# Tuning a minibinder against a DUF2262 protein

The target, a DUF2262 domain-containing protein from Bacillota: MQELLKEYQKPVFLSLSDTCQLQLNRSLSMFQGEGEWNAQKAEILLDTDGHDDKRADKALTVFRRLQEDAAAWDKKARRYAAEQLLSCAIEWQDEDEDELCADEFIRRIRIESVNVSQDGEFELYYDDGGIFAGHVIIVSGNMDKGLYDAQFAG

The starting binder, 87 residues long: MSFRYVVRFKGYEFSLQDHRDELKRKLRDAELMIAREGERYRVYIVKRDEDGFVEHELAFPFLFDTERDAKRFAYVAELLYRKLVAE

Predicted starting complex, target first:
């Protein structure tokens, strides 16, 4: 079965604010767009409520809760990433570099995107600031357990 | 040490660098797509023509048990794909 022609599908939007809206990316079944996180530019991705849904009420509800405490979540996520990944980062350094400390790790990474699923899981994606040669740092969490994983990817 | 354009996620690993020529030529301006295959999910990089039909594709050689994992893998793949194609 051929997929629906892209031209025949009307765009679907989800407004985060008066100045920010996300557009349904049907190929990923997510609302996606440029927004802000903790007063920094970031891509925002919100899962649709279910397969083929054109709404993201569940993910939006979680995102709003994260937004209420965005500075605290960003601070915790950066600290968590440093705690989990700093020793690996030091192994990647050149021999003539000063040893990277947690505070520098935290200062160098930059929020790139915030992904929220319909089941309350979320990921904060950070540009690595060169620490892992251009890899993406992924900090995973949920509202109940808090942050539970940090890794870098590819 | 680090291999550029290698997608790593939850034990899955795939080198986009090994497909550089195909990605830059046939799959320039492509998009990530998730397709259900039975009870599992596969991620593709897909180039569509002006009419919206699939013209070229690259299938990742994994099946994900959940749509959530497929979506997260697809997003990481998209980030690296965009960087590779822009070079």
């Amino acid at each position: 079965m051929q997929e629906l022609l892209k031209e025949y599908q009307k765009p679907v939007f989800l407004s985060l604010s008066d100045t920010c809206q996300l557009q349904l990316n049907r190929s990923l079944s997510m609302f996606q767009g440029e927004g802000e996180w903790n007063a920094q530019k970031a891509e925002i991705l919100l899962d649709t409520d279910g397969h083929d849904d054109k709404r993201a009420d569940k993910a939006l509800t979680v995102f709003r809760r994260l937004q209420e405490d965005a500075a605290a979540w960003d601070k915790k996520a950066r600290r968590y990433a440093a705690e989990q990944l700093l020793s690996c980062a030091i192994e990647w350094q050149d021999e003539d570099e000063d040893e990277l400390c947690a505070d520098e790790f935290i200062r160098r990474i930059r929020i790139e995107s915030v992904n929220v699923s319909q089941d309350g899981e979320f990921e904060l994606y950070y540009d690595d600031g060169g620490i892992f040669a251009g890899h993406v740092i992924i900090v995973s969490g949920n509202m109940d357990k808090g942050l539970y994983d940090a890794q870098f990817a590819g | 040490m680090s291999f550029r354009y290698v997608v790593r996620f939850k034990g899955y690993e795939f080198s986009l660098q090994d497909h550089r020529d195909e990605l830059k030529r046939k799959l320039r301006d492509a998009e990530l797509m998730i397709a259900r295959e039975g009870e599992r999910y596969r991620v593709y990089i897909v180039k569509r023509d002006e009419d919206g039909f699939v013209e070229h594709e690259l299938a990742f050689p994994f099946l994900f048990d959940t749509e959530r994992d497929a979506k997260r893998f697809a997003y990481v793949a998209e980030l690296l794909y965009r960087k590779l194609v822009a070079e």

The binder's second helix lies across a target sheet bearing L45, Y125 and I138, bordered by the acidic E43, D47 and E123. Its third strand meets the target loop at S27 and L28. All structures and binding effects here are computer predictions, with no laboratory measurement behind them. Each mutant alters the baseline, the best binder so far.

## M33->L/V76->I

What happens when strand residue M33, against target E3 and S27, and helix residue V76, against target Y125 and I138, become other hydrophobic residues?

Predicted binding is improved, and this becomes the baseline. L33 keeps only S27 and I76 only I138. Shape may matter, but the contacts do not explain the gain.

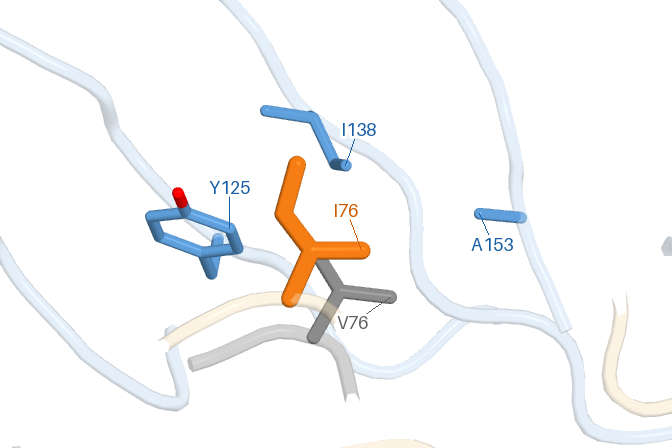
V76->I beside target Y125, I138 and A153, with the old side chain gray, the new one orange and target residues blue. Each close-up shows one of several predicted models, with close polar atoms joined by dashes; the text goes by what most predictions agree on, which may be fewer bonds.

## F3->E/A35->V/Y75->W

Helix residue Y75 hydrogen-bonds to target E43 and S113 and rests on L45 and Y125, loop residue F3 grazes the target, and A35 has no steady contact. How do their replacements fare?

The mutant comes out behind in the prediction. W75 covers more surface but drops the E43 bond, while V35 reaches target L4. Binder E31 loses its bond to target S27, a possible cost.

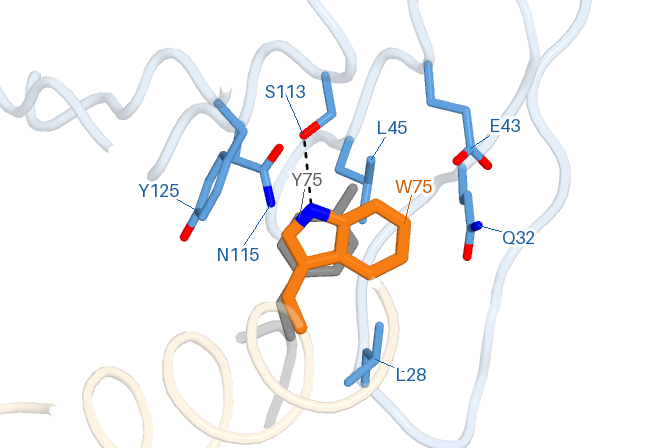
Y75->W among target Q32, E43, L45, S113 and Y125.

## D51->W/E67->L

Do hydrophobic side chains suit loop residue D51, which lacks steady contact, and helix residue E67, which hydrogen-bonds to target H51?

Predicted binding is reduced. W51 only brushes the target. L67 still meets the histidine but cannot hydrogen-bond to it, which may contribute.

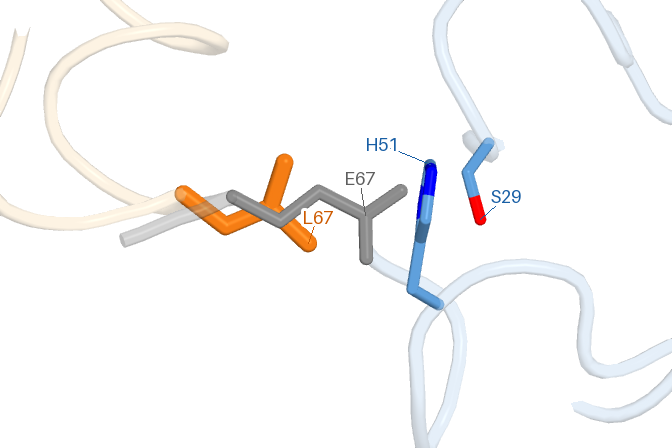
E67->L near target S29 and H51.

## E37->Q/R68->D/L80->W

In the helix, R68 forms salt bridges with target D119 and E121, and L80 lies against G154; strand residue E37 skims target Q2. What follows from changing all three?

The prediction puts this mutant far behind, and the binder shifts. W80 spreads onto target G134 and H135, while Q37 and D68 make no steady contact. Facing acids with another acid is probably costly.

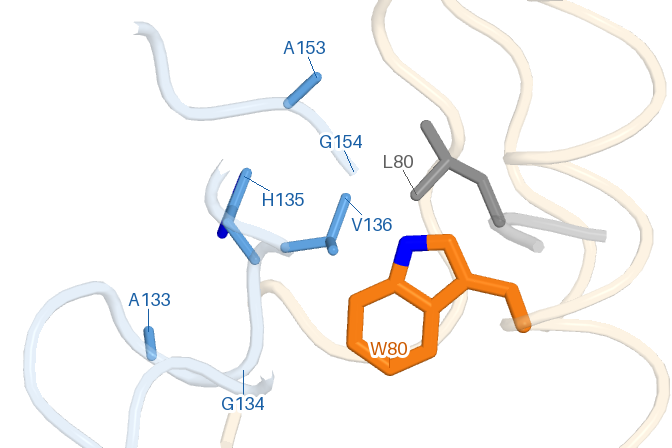
L80->W beside target G134, H135 and G154.

## F3->G/K71->N/K83->I

How replaceable are the lightly touching F3 and K83, together with helix residue K71, which pairs with target D47 and hydrogen-bonds to T48 and the S29 backbone?

Predicted binding is greatly reduced. N71 reaches target M30 and the L28 backbone, but it is short and uncharged, so its salt bridge is gone, a likely cause. I83 has no steady contact.

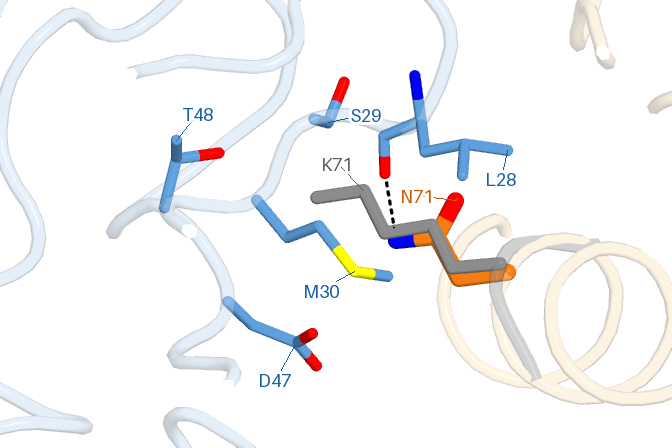
N71 replacing lysine (K71->N) near target L28, S29, M30 and D47.

## L32->M/I34->V/E78->D

Strand residues L32 and I34 touch target L28, I34 also pairs with the S27 backbone, and helix residue E78 grazes the target. What do conservative swaps do?

This mutant comes out ahead in the prediction and is carried forward. V34 keeps the backbone pairing, while M32 and D78 touch lightly. Binder R4 gains a bond to the target G134 backbone, suggesting a subtly better seating.

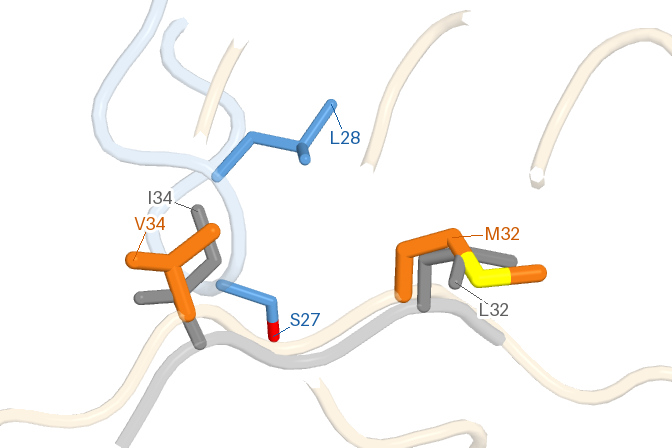
I34->V and L32->M beside target S27 and L28.

## F3->E/Y75->W

F3 brushes target H135, and Y75 still bonds to target E43 and S113. How do these two mutations fare on the present baseline, without A35->V?

Predicted binding is improved, giving a new baseline. W75 keeps the S113 bond and spans target Q32, E43, L45 and Y125, so its broader ring plausibly helps. E3 remains peripheral. Because the baseline also changed, the earlier setback cannot be pinned on A35->V alone.

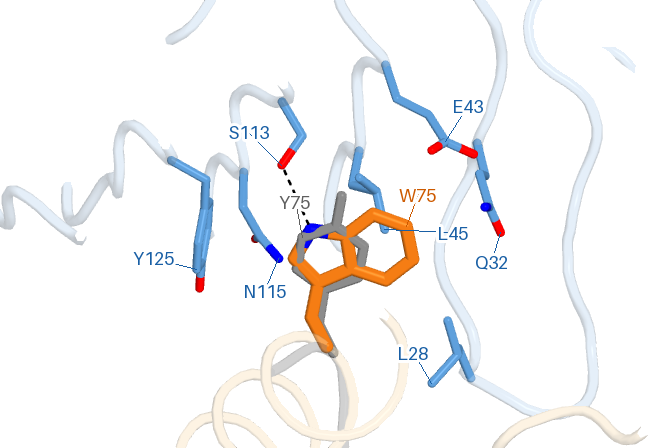
Y75->W against target Q32, E43, L45, S113 and Y125.

## R48->Y/D51->H/I76->E

Strand residue R48 hydrogen-bonds to target S27, D51 skims Q9, and I76 sits on I138. What is the effect of replacing them?

The mutant falls far behind in the prediction. Y48 preserves the bond and the histidine at binder position 51 stays marginal. E76 presses a charge against nonpolar target I138 and A153, the likeliest penalty.

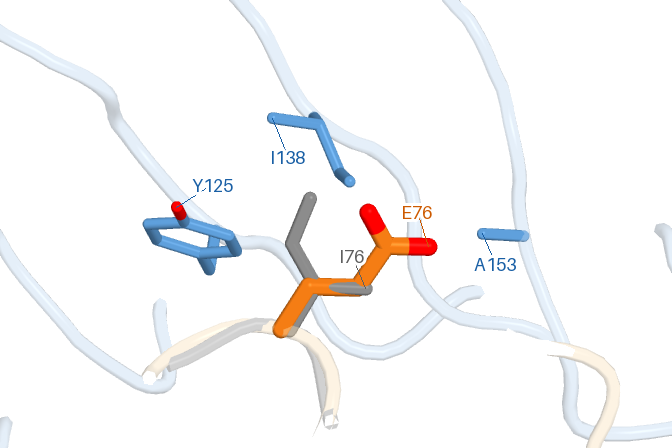
I76->E near target Y125, I138 and A153.

## M32->Q/V34->I

How sensitive is the strand where M32 grazes target S27 and L28 and V34 pairs with the S27 backbone?

Predicted binding is reduced, although the pairing survives and I34 touches target L28. Binder R4 loses its bond to target G134, but the local contacts offer no clear explanation.

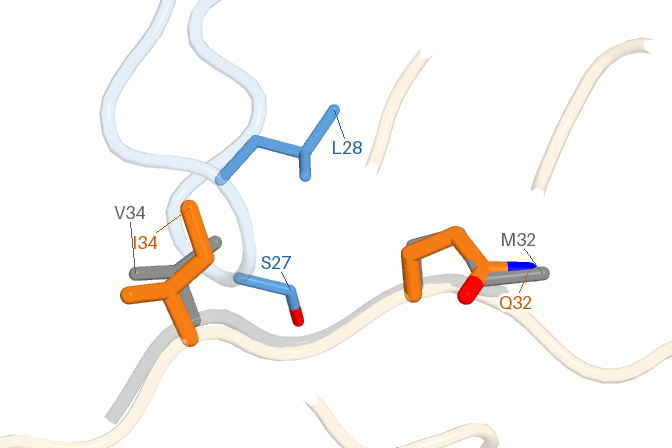
V34->I and M32->Q beside target S27 and L28.

## M32->F/D51->F/K71->V

Can hydrophobic residues stand in for the lightly touching M32 and D51 and for K71, the partner of target D47 and S29?

Here predicted binding drops sharply and the binder moves. Neither phenylalanine finds firm contact. V71 leans on target L28 and M30 without any polar bond, again suggesting that lysine's charge and reach matter.

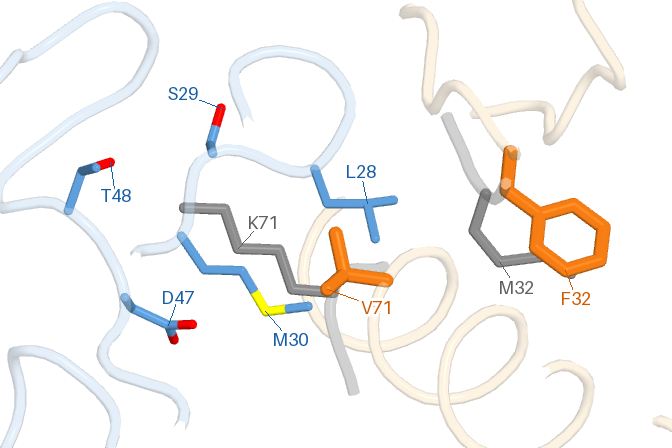
K71->V and M32->F near target L28, S29, M30 and D47.

## R68->V/L79->E/L80->Q

Along the helix, R68 pairs with target D119, L79 rests on Y125, and L80 covers A153 and G154. What if their polarities are switched?

The mutant lands far behind in the prediction, in a shifted position. V68 touches target S117 without a salt bridge, and E79 and Q80 lose steady contact. Both charge pairing and hydrophobic packing probably suffer.

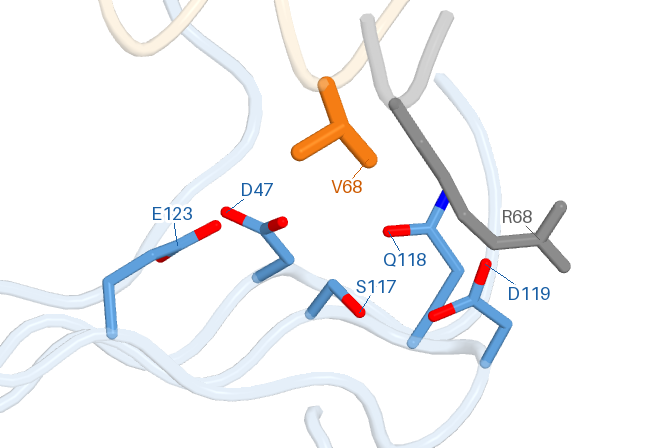
R68->V near target S117, D119 and E123.

## S15->D/W75->R/L84->V

S15 and L84 have no steady target contact, whereas W75 spans the sheet. How does the binder respond when all three change?

Predicted binding is much reduced, and the binder is displaced. R75 gains a salt bridge with target E43 and keeps L45, S113 and Y125, but probably fits less well than a flat ring. Binder R4 and Y5 also lose bonds to target G154.

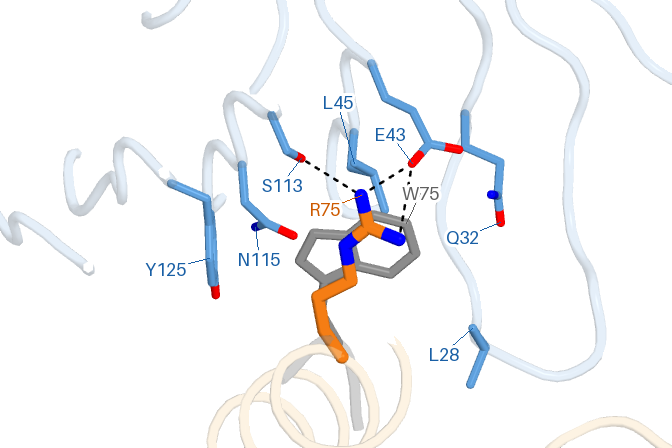
W75->R among target E43, L45, S113 and Y125.

## M32->E/E67->M

What comes of exchanging residue types between M32, at the edge of target S27 and L28, and E67, bonded to target H51?

The prediction places this mutant far behind. E32 adds a backbone bond to S27, but binder R48 loses its own bond there. M67, like leucine earlier, touches H51 without hydrogen-bonding, which may account for part of the loss.

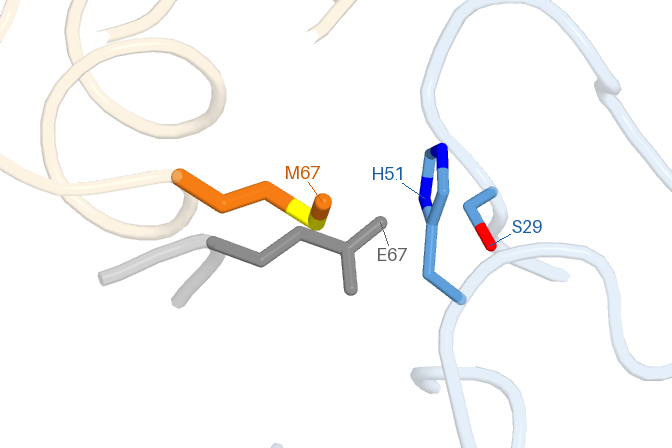
E67->M near target S29 and H51.

## M1->G/R25->E

Neither terminal M1 nor R25, in the first helix, holds a steady target contact. Does changing them matter?

Predicted binding is essentially unchanged, and the baseline stays. G1 brushes target W92 and E25 makes no steady contact, consistent with tolerant positions.

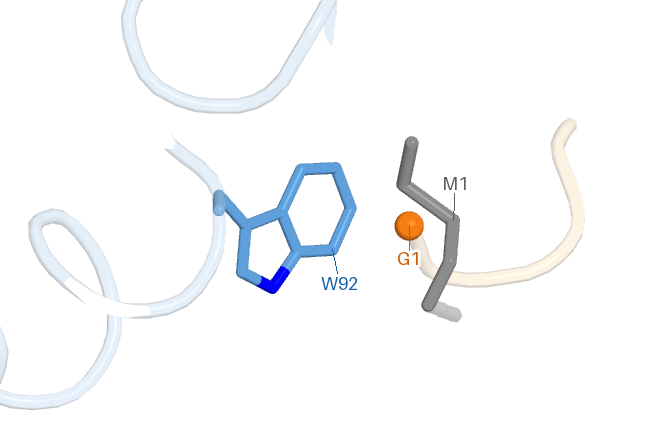
M1->G near target W92.

## L33->K/L79->A

L33 lies against target S27, and L79 against Y125. How do lysine and alanine compare?

They come out behind in the prediction. K33 keeps its contact, but A79 seems too short to reach the tyrosine, a plausible reason.

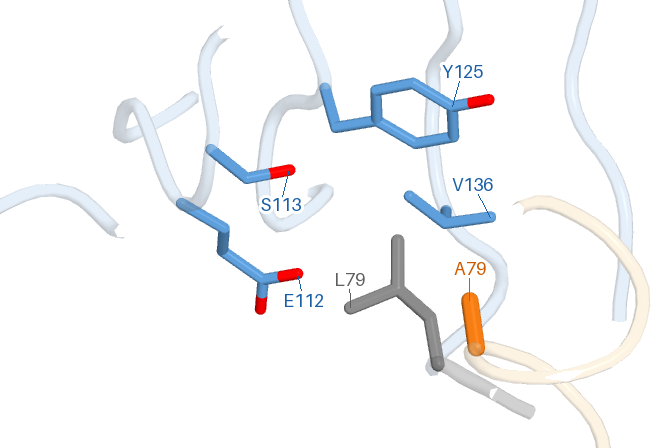
L79->A near target E112, S113, Y125 and V136.

## E31->H/R72->N/W75->L

Strand residue E31 bonds to target S27, helix residue R72 lies against E123, and W75 covers the sheet. What do these replacements bring?

Predicted binding is reduced. H31 keeps the bond, N72 only skims the target, and L75 touches target M30 and N115 instead. Losing the ring's broad footprint and S113 bond probably contributes.

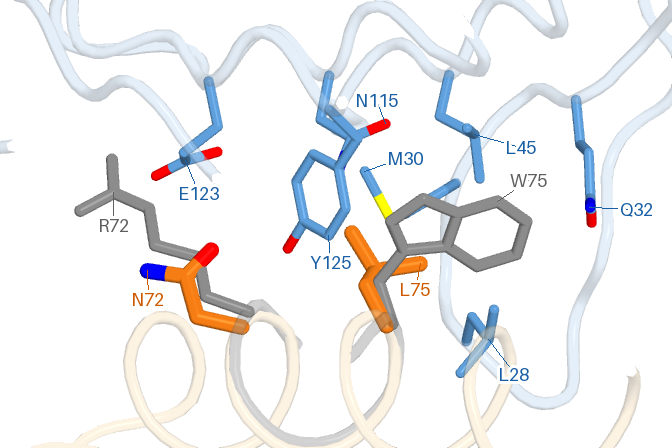
W75->L and R72->N near target M30, L45, N115, E123 and Y125.

## What this target wants

The best design overall comes from the F3->E/Y75->W mutant: MSERYVVRFKGYEFSLQDHRDELKRKLRDAEMLVAREGERYRVYIVKRDEDGFVEHELAFPFLFDTERDAKRFAWIADLLYRKLVAE

It also carries L32->M, M33->L, I34->V, V76->I and E78->D. It comes out far ahead of the start in the prediction, with a confidently modelled interface.

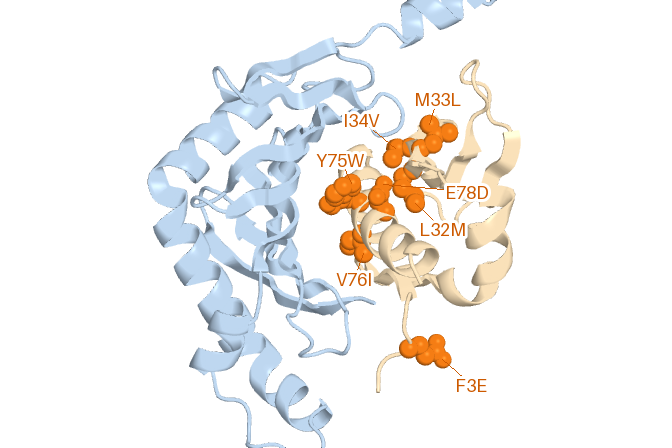
The final complex, with the target pale blue, the binder pale orange and side chains differing from the start as orange spheres.

Every mutant combines mutations, so individual preferences are inferences. The predictions favor a broad aromatic residue at binder position 75, over target L45 and Y125, with a hydrogen bond to S113. They favor hydrophobic side chains at 76, 79 and 80, covering target I138, Y125 and A153.

Around that core, they favor long positive residues: binder K71 for target D47, R68 for D119 and R72 beside E123. Binder R82 and K83 add salt bridges to target E43 and D127, and binder E67 supplies a hydrogen bond to H51. Backbone bonds hold the edges, from binder V34 to target S27 and from binder Y5 to target G154.

The predictions disfavor acids in the hydrophobic patch or at 68, shortened side chains at 71 or 79, nonpolar residues at 67, and arginine or leucine at 75.